# Designing an antibody Fv against RimM

The starting design was an antibody Fv set against a patch of strands, loops and short helical stretches on ribosome maturation factor RimM from a Bdellovibrionales bacterium. Every structure and outcome here was computed, and none was measured.

Target sequence: MTTDGFIELGVVVKPHGFKGSFLVRSSAGEQSALRYIKNIYVGSSSSDAQPLSVTEAAWMPKGWKVSVNEIESEDAVDSIKGQSLFALRTDLQEPEANEFYVEDIVGLPVWDCDASRPIGNLMGVEPVSDRSIGGDRWWIRTQTGKEVAIPANARYVEEVNTKQGYIRLRNVGELC

Starting Fv: VH: QVQLVQSGAEVKKPGSSVKVSCKASGYLSTRYSTHWVRQAPGQGLEWIGYISAARGVIEYNQKFKDKATITADESTNTAYMELSSLRSEDTAVYYCARRVLKNAYWGQGTLVTVSS VL: DIQMTQSPSTLSASVGDRVTITCSASSSVKNVHWYQQKPGKAPKLLIYTTSNLASGVPARFSGSGSGTEFTLTISSLQPDDFATYYCHQTYSDPHTFGQGTKVEVK

Structure prediction before any mutation:
């Protein structure tokens, strides 16, 4: 039955920090759609749910750390504590981050979406045998010369634009 | 500044129908659900139902299931409510509303008067 | 349906008085919202999620409660506060309002 149009992602547990991030407990754990979803809803029921726009979602030992445009303070998080998060069922499509020819993306400049700044360049793609866990490993040489790897999945890969020649990442603040 | 603007007052005969519109006058995301509430003269507030265009869902208070039809046009960010088979007890002010996280936007109300 | 019952139905008060309005739900709800309505006007949100002030609402308004019992308090009534007040639950469909409490000049 699809009369609701939602799936439940988890429950808001508590504030995380002072700037409006919050911790979400999800029964799907690390495999939650929170790893890629941009549009969520918060409410005590489907009929009172309010839309939120995700800016950051990071898996942590205690659950998902989530930040949204509409919530910028610890006090605002307290008003949604204990409420459920939902996503539209139609938004559950997998991102297509790994549907590129390797030779078309190696060498491209890589940008940090979250910080609006360059990271470095994609140096190579390391295939993995079990893509369902995290995707192929993308090796990035940072501007300081450090080499770091990320799994090429929707959590980290925001956009690959082979036509304009760039890659945009998210949730990568510790790489630099 | 965002406001919900409803269509004007209506005087209708029993047995006819009326369609009330509710349009956001500024930017307000179509992701917000639109609720309809009525208030008969001298009475309290009654929830009629809501529409969520994003979810493709329309739900009614059972009391109004056979009276009201709620629709929306997402391209114009406008919700509609049609009342059918009007009777004198349907005389009321009809409001649309959208609740935002820390606020609520209400239309100015549409008075529907049903008289013979 | 969850019935919301407010007490009192009418309250006479003077400027400066502490005003308390209660709202009782026929079964447990998570939260209530409080609205103020003046004649000829749409309702205005005062308190959302039981205890949080809506945007632009003066600090003399406060809300509390849980389960089936909720309270709206005006710490020092002002001339602008003579109005009708409604509690509202959105936890269960249909959403329901209390019958209203009219606060009028003594």
């Amino acid at each position: 039955m699809t009369t609701d149009g939602f799936i439940e992602l988890g429950v808001v547990v508590k504030p995380h920090g002072f700037k409006g991030s919050f911790l979400v407990r999800s029964s799907a754990g690390e495999q939650s759609a929170l790893r890629y979803i941009k549009n969520i809803y918060v409410g005590s029921s489907s009929s009172d749910a309010q839309p939120l726009s995700v800016t950051e979602a990071a898996w942590m030992p205690k659950g998902w750390k989530v930040s949204v445009n509409e919530i910028e303070s610890e006090d605002a998080v307290d008003s949604i504590k204990g409420q459920s998060l939902f996503a539209l069922r139609t938004d559950l499509q997998e991102p297509e981050a790994n549907e590129f020819y390797v030779e078309d993306i190696v060498g491209l400049p890589v940008w940090d979406c979250d910080a609006s700044r360059p990271i470095g360049n994609l140096m190579g793609v390391e295939p993995v045998s079990d893509r369902s866990i995290g995707g192929d490993r993308w090796w990035i040489r940072t501007q300081t010369g450090k080499e770091v790897a990320i799994p090429a999945n929707a959590r980290y890969v925001e956009e690959v634009n082979t036509k304009q020649g760039y890659i945009r990442l998210r949730n990568v603040g510790e790489l630099c | 500044q965002v406001q919900l603007v409803q269509s004007g007052a209506e005087v209708k005969k029993p047995g006819s129908s009326v369609k009330v519109s509710c349009k956001a006058s500024g930017y307000l995301s179509t992701r917000y659900s639109t609720h309809w509430v009525r208030q008969a003269p001298g009475q309290g507030l009654e929830w009629i139902g809501y529409i969520s265009a994003a979810r493709g869902v329309i739900e009614y208070n059972q009391k109004f299931k056979d009276k009201a039809t709620i629709t929306a046009d997402e391209s114009t960010n406008t919700a509609y409510m049609e009342l059918s088979s009007l009777r004198s007890e349907d005389t009321a002010v009809y409001y649309c509303a959208r609740r935002v996280l820390k606020n609520a936007y209400w239309g100015q109300g549409t008075l529907v008067t049903v008289s013979s | 349906d969850i019935q919301m019952t407010q007490s009192p139905s009418t309250l006479s008060a003077s400027v400066g008085d502490r005003v308390t309005i209660t709202c009782s739900a026929s079964s447990s709800v998570k939260n209530v919202h409080w609205y103020q309505q003046k004649p000829g006007k749409a309702p205005k949100l005062l308190i959302y999620t039981t205890s949080n002030l809506a945007s632009g609402v003066p600090a003399r308004f406060s809300g509390s409660g849980s389960g089936t019992e909720f309270t709206l308090t005006i710490s020092s009534l002002q001339p602008d506060d003579f109005a009708t007040y409604y509690c509202h639950q959105t936890y269960s469909d249909p959403h329901t309002f209390g019958q209203g409490t009219k606060v009028e000049v003594k």

Residues are numbered sequentially along each chain. Binder residues are labelled VH or VL, and all others belong to RimM.

VH R31 lay against N39, Y41 and P51, while VH R55 formed a salt bridge with D4. VH H35, VH Y50, VL D93 and VL H95 surrounded S47. VL T90 met S45 and D48, and VL Y48 and VL N52 rested on S79.

## 1. VH V100->L / VH K102->T

In CDR-H3, VH V100 only grazed Q50, and VH K102 brushed A76. The variant ranked worse and was dropped. Leucine gained no firmer hold on Q50, and threonine made no lasting contact. Such marginal contacts do little to explain the decline.

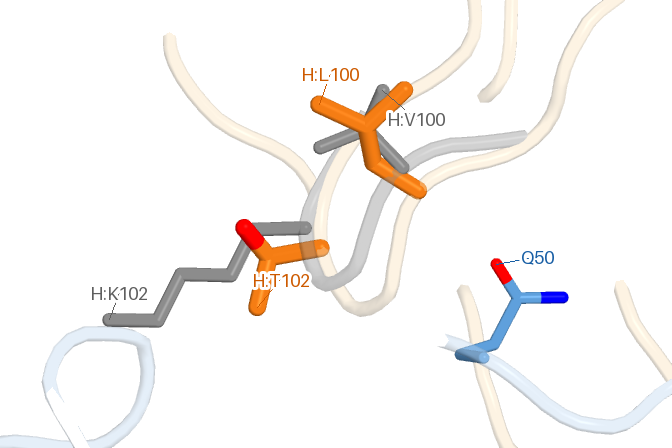
VH V100->L / VH K102->T near Q50, with the old binder overlaid on the new pose, old side chains gray, new ones orange and target residues blue. In every panel, a dashed line is a polar contact in that particular model; some don't hold up in repeat predictions, and the text doesn't count them.

## 2. VH R31->Y / VL H95->Q

VH R31, in CDR-H1, packed against N39, Y41 and P51 and hydrogen-bonded to Y41 and the backbones of I40 and L52. VL H95, in CDR-L3, leaned on S47 and hydrogen-bonded to it.

The pair came out far behind in the prediction and was discarded. No reliable pose emerged. Tyrosine probably could not reproduce arginine's spread of hydrogen bonds, although this round could not separate the mutations.

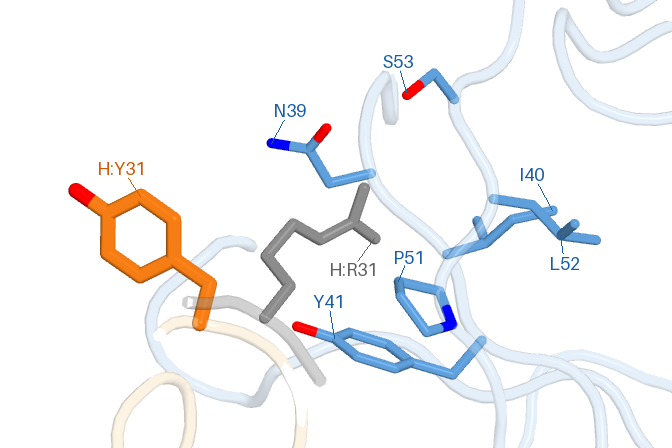
VH R31->Y, overlaid on the earlier design's pose, beside N39, I40, Y41, P51, L52 and S53.

## 3. VH Y50->Q / VL T90->R

VH Y50, in CDR-H2, rested on S47. VL T90, in CDR-L3, packed against and hydrogen-bonded to D48, while its backbone bonded to S45.

This variant ranked far worse, so the starting design stayed. Its placement on RimM was too uncertain to read contacts. Removing an aromatic wall while adding a long side chain may have spoiled the fit around S47 and D48.

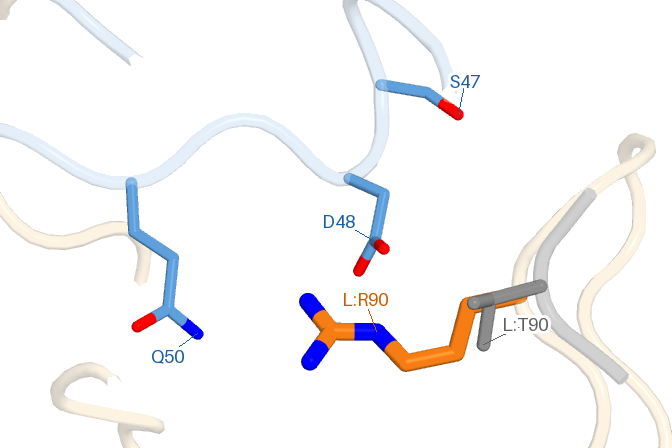
VL T90->R with S47, D48 and Q50.

## 4. VH S33->N / VL Y91->M

VH S33, in CDR-H1, had no steady partner, and VL Y91, in CDR-L3, skimmed S44 and S45. Together the mutations ranked better and became the running best.

VH N33 hydrogen-bonded to the backbone of S47, and VL M91 settled against S44. VH R55 also reached G5, while VH R99 lost a backbone bond to Q50. Asparagine's extra reach and methionine's flexibility could each have helped.

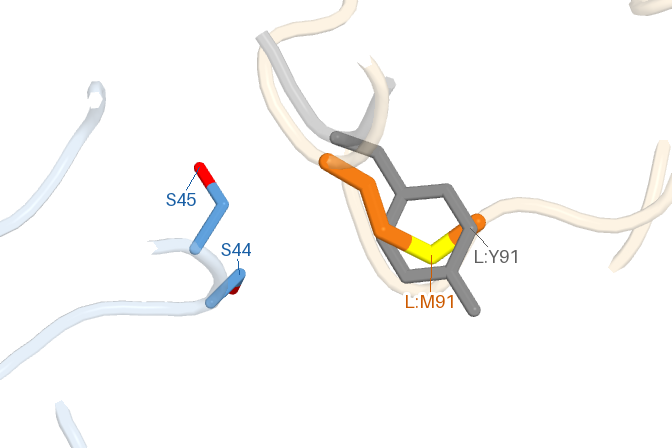
VL Y91->M beside S44 and S45.

## 5. VH A54->L / VL M91->Q

VH A54, in CDR-H2, sat against L88, and VL M91 against S44. The prediction put this pair behind the running best, and it was set aside.

VH L54 packed on both Y41 and L88, but VL Q91 only grazed S44 and S45. Although VH N33 gained a bond to the S46 backbone, VH R31 lost its contacts with N39 and I40 and its bond to Y41. Leucine may have crowded the arginine at Y41.

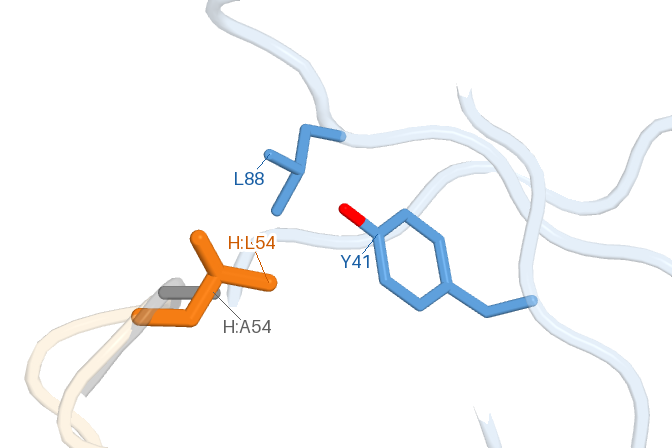
VH A54->L with Y41 and L88.

## 6. VH R31->L / VH R55->I

VH R31 held the patch around Y41 and P51. VH R55, in CDR-H2, paired with D4, bonded to the S46 backbone and packed against G5, F6, S46 and L88.

The double mutant ranked far worse and was not kept. The prediction found no dependable pose. Neither new side chain can hydrogen-bond, and VH R31 had now been replaced in two large declines, which cast suspicion on its loss.

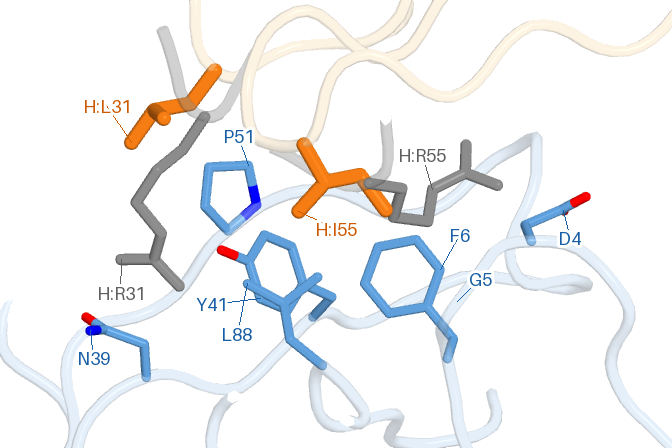
VH R31->L / VH R55->I among D4, G5, F6, N39, Y41, P51 and L88.

## 7. VH R55->A

This round changed only VH R55, with its salt bridge to D4 and broad packing from G5 to L88. Alanine came out ahead in the prediction and was carried forward.

VH A55 still lay on G5 and F6. VH S52 and VH V57 now packed against F6, and VH N33 bonded to the S46 backbone, though VH A54 eased off L88. Removing the long side chain apparently let CDR-H2 close in on F6. An exposed salt bridge can be worth less than a snug fit.

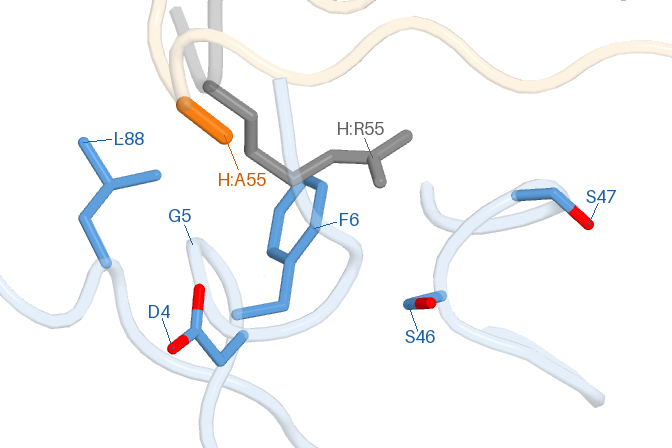
VH R55->A with D4, G5, F6, S46, S47 and L88.

## 8. VH V100->Y / VL H95->Q

VH V100 still made only glancing contact with Q50. VL H95 hydrogen-bonded to S47 and packed against S47 and D48. The combination ranked better and took over as the running best.

VH Y100 packed along Q50 and P51 and bonded to the P51 backbone. VL Q95 kept only the hydrogen bond to S47, while VH H35 gained packing there and VH V57 left F6. Tyrosine offers a ring and a hydroxyl that round 1's leucine lacked, but neither mutation was tested alone. The tolerance of VL Q95 here also pointed to VH R31->Y as the problem in round 2.

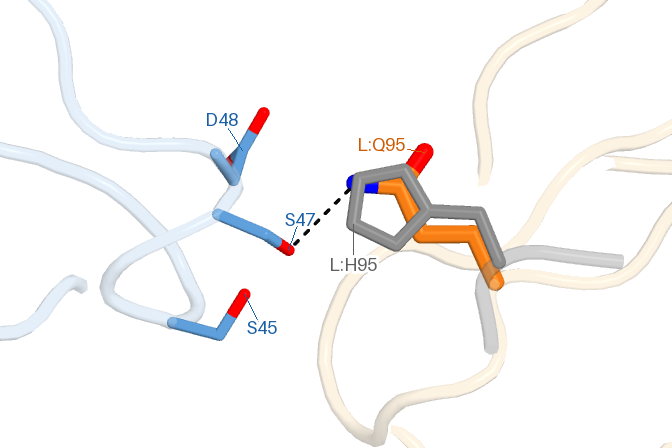
VL H95->Q with S45, S47 and D48.

## 9. VH A54->V / VL M91->K

By now VH A54 only brushed Y41 and L88, as VL M91 did S44 and S45. The variant ranked worse, leaving the running best unchanged.

VH V54 packed on Y41 and L88, while VL K91 remained peripheral. VH R31 gained a bond to S53 and VH L101 met L52 and I71, but VH Y100 lost Q50 and P51. As in round 5, more bulk at VH 54 may have shifted the Fv, though both rounds also replaced VL M91.

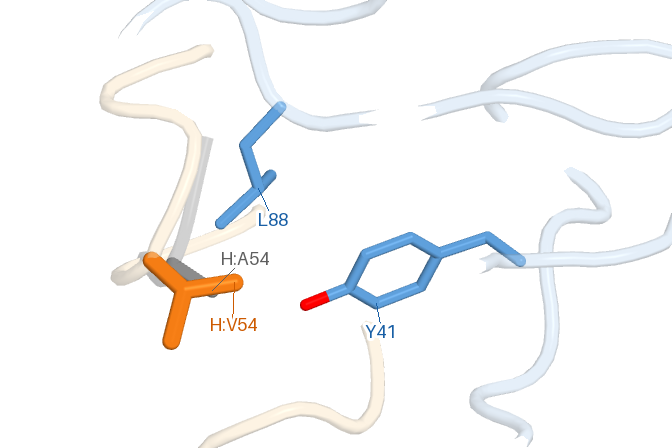
VH A54->V beside Y41 and L88.

## 10. VL N31->D

VL N31, in CDR-L1, hydrogen-bonded to S44. With aspartate there, the design came out far behind in the prediction, and asparagine was retained.

VL D31 had no stable target contact, and VH Y100 lost Q50 and P51. The two side chains are nearly the same size, so the likely cause was the lost hydrogen-bond donor or the added negative charge.

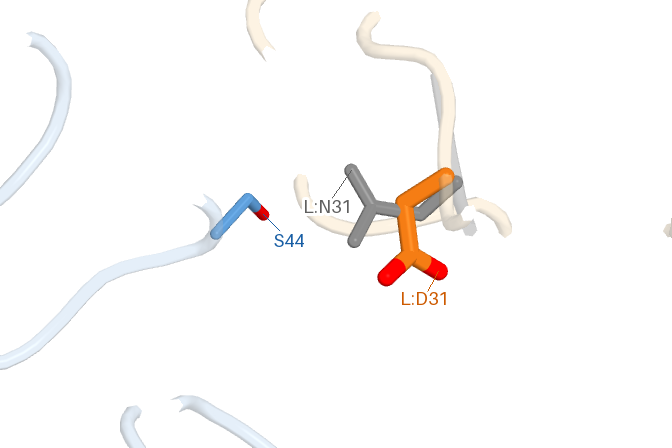
VL N31->D near S44, with the old binder overlaid on the new pose.

## 11. VH Y100->F / VL D93->Y

VH Y100 lay along Q50 and P51 and bonded to the P51 backbone. VL D93, in CDR-L3, hydrogen-bonded to S47. These mutations ranked far worse and went no further.

VH F100 scarcely reached Q50, suggesting that the hydroxyl had helped seat the ring. VL Y93 packed on S47 and bonded to D4, but gave up the bond to S47. Either loss could have mattered.

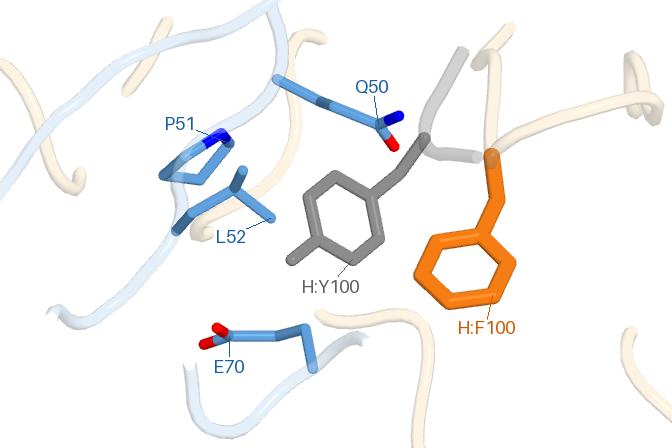
VH Y100->F with Q50, P51, L52 and E70.

## 12. VH Y32->F

VH Y32, in CDR-H1, packed against P51. Phenylalanine came out about level in the prediction, and the running best kept its tyrosine.

VH F32 made the same contact, so the ring seemed sufficient here. VH V57 regained F6, while VH Y100 again lost Q50 and P51. Losing those contacts therefore did not always bring a decline.

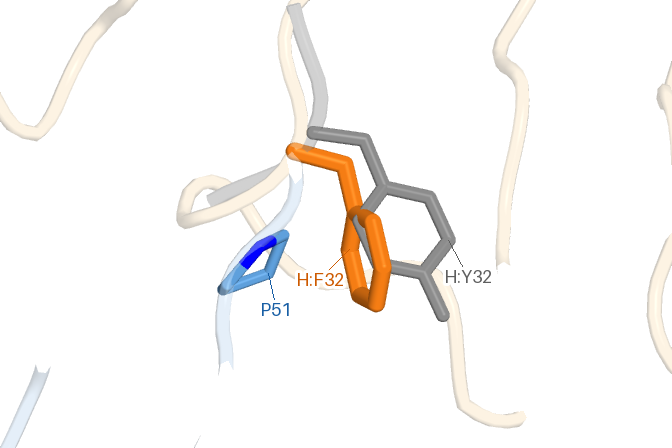
VH Y32->F against P51.

## 13. VL T90->R

VL T90, still bonded to D48 and through its backbone to S45, was this time changed alone. Arginine ranked worse and was not adopted.

VL R90 kept the backbone bond and the packing on D48, and formed a salt bridge with it. VH R31, VH R99 and VH L101 gained contacts, but VH Y100 lost Q50 and P51. VH R99 already paired with D48, so a second arginine may have added more crowding than attraction. The steeper fall in round 3 suggests that VH Y50->Q carried its own cost.

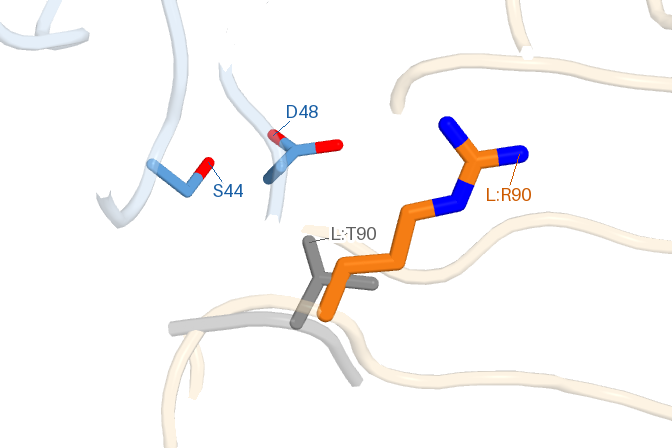
VL T90->R with S44 and D48.

## 14. VH R99->Y / VL Q95->H

VH R99, in CDR-H3, formed a salt bridge with D48, and VL Q95 hydrogen-bonded to S47. This pair fell behind in the prediction and was dropped.

VH Y99 packed on D48 without pairing its charge, while VL H95 kept the S47 bond and packed against S47 and D48. VH H35 lost its packing on S47, and VH Y100 lost Q50 and its bond to P51. The missing salt bridge is a plausible cause, though the histidine may have contributed.

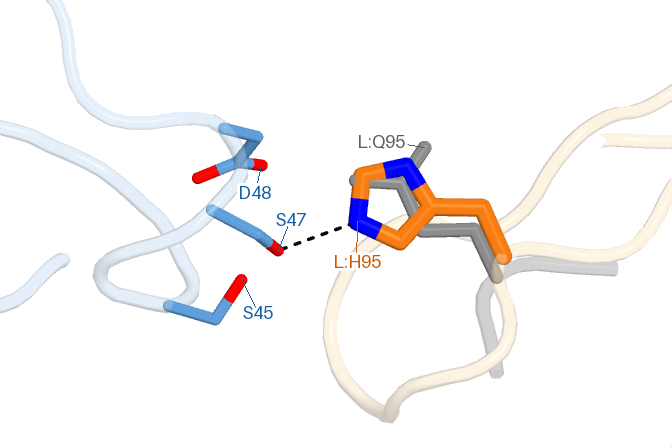
VL Q95->H with S45, S47 and D48.

## The final design

The best design was that of round 8, carrying VH S33->N / VH R55->A / VH V100->Y / VL Y91->M / VL H95->Q. It ranked far better than the start, with a confidently predicted interface.

Final Fv: VH: QVQLVQSGAEVKKPGSSVKVSCKASGYLSTRYNTHWVRQAPGQGLEWIGYISAAAGVIEYNQKFKDKATITADESTNTAYMELSSLRSEDTAVYYCARRYLKNAYWGQGTLVTVSS VL: DIQMTQSPSTLSASVGDRVTITCSASSSVKNVHWYQQKPGKAPKLLIYTTSNLASGVPARFSGSGSGTEFTLTISSLQPDDFATYYCHQTMSDPQTFGQGTKVEVK

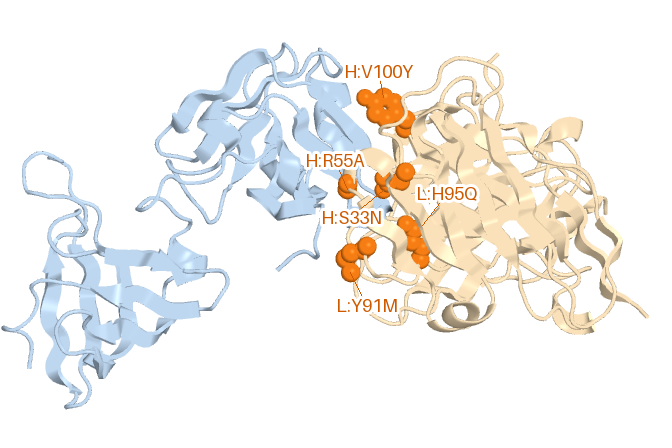
The whole final complex, with RimM pale blue, the Fv pale orange and side chains that differ from the start as orange spheres.

## What RimM wants from a binder

The predictions favored polar partners along RimM's S44 to D48 stretch: asparagine at VL 31 for S44, asparagine at VH 33 for the S46 and S47 backbone, and VH H35, VL D93 and VL Q95 around S47, walled by VH Y50. D48 was best served by a compact threonine at VL 90 and an arginine at VH 99.

At N39, Y41 and P51, the favored arrangement was arginine at VH 31, either tyrosine or phenylalanine at VH 32, and tyrosine at VH 100. G5 and F6 suited a small residue at VH 55. Several of these preferences rested on paired mutations and remain tentative.

The clearest things to avoid were aspartate at VL 31, a second arginine beside D48, and keeping arginine at VH 55 just for its salt bridge. Replacing VH R31, or enlarging VH A54 while changing VL M91, also fared badly in the predictions.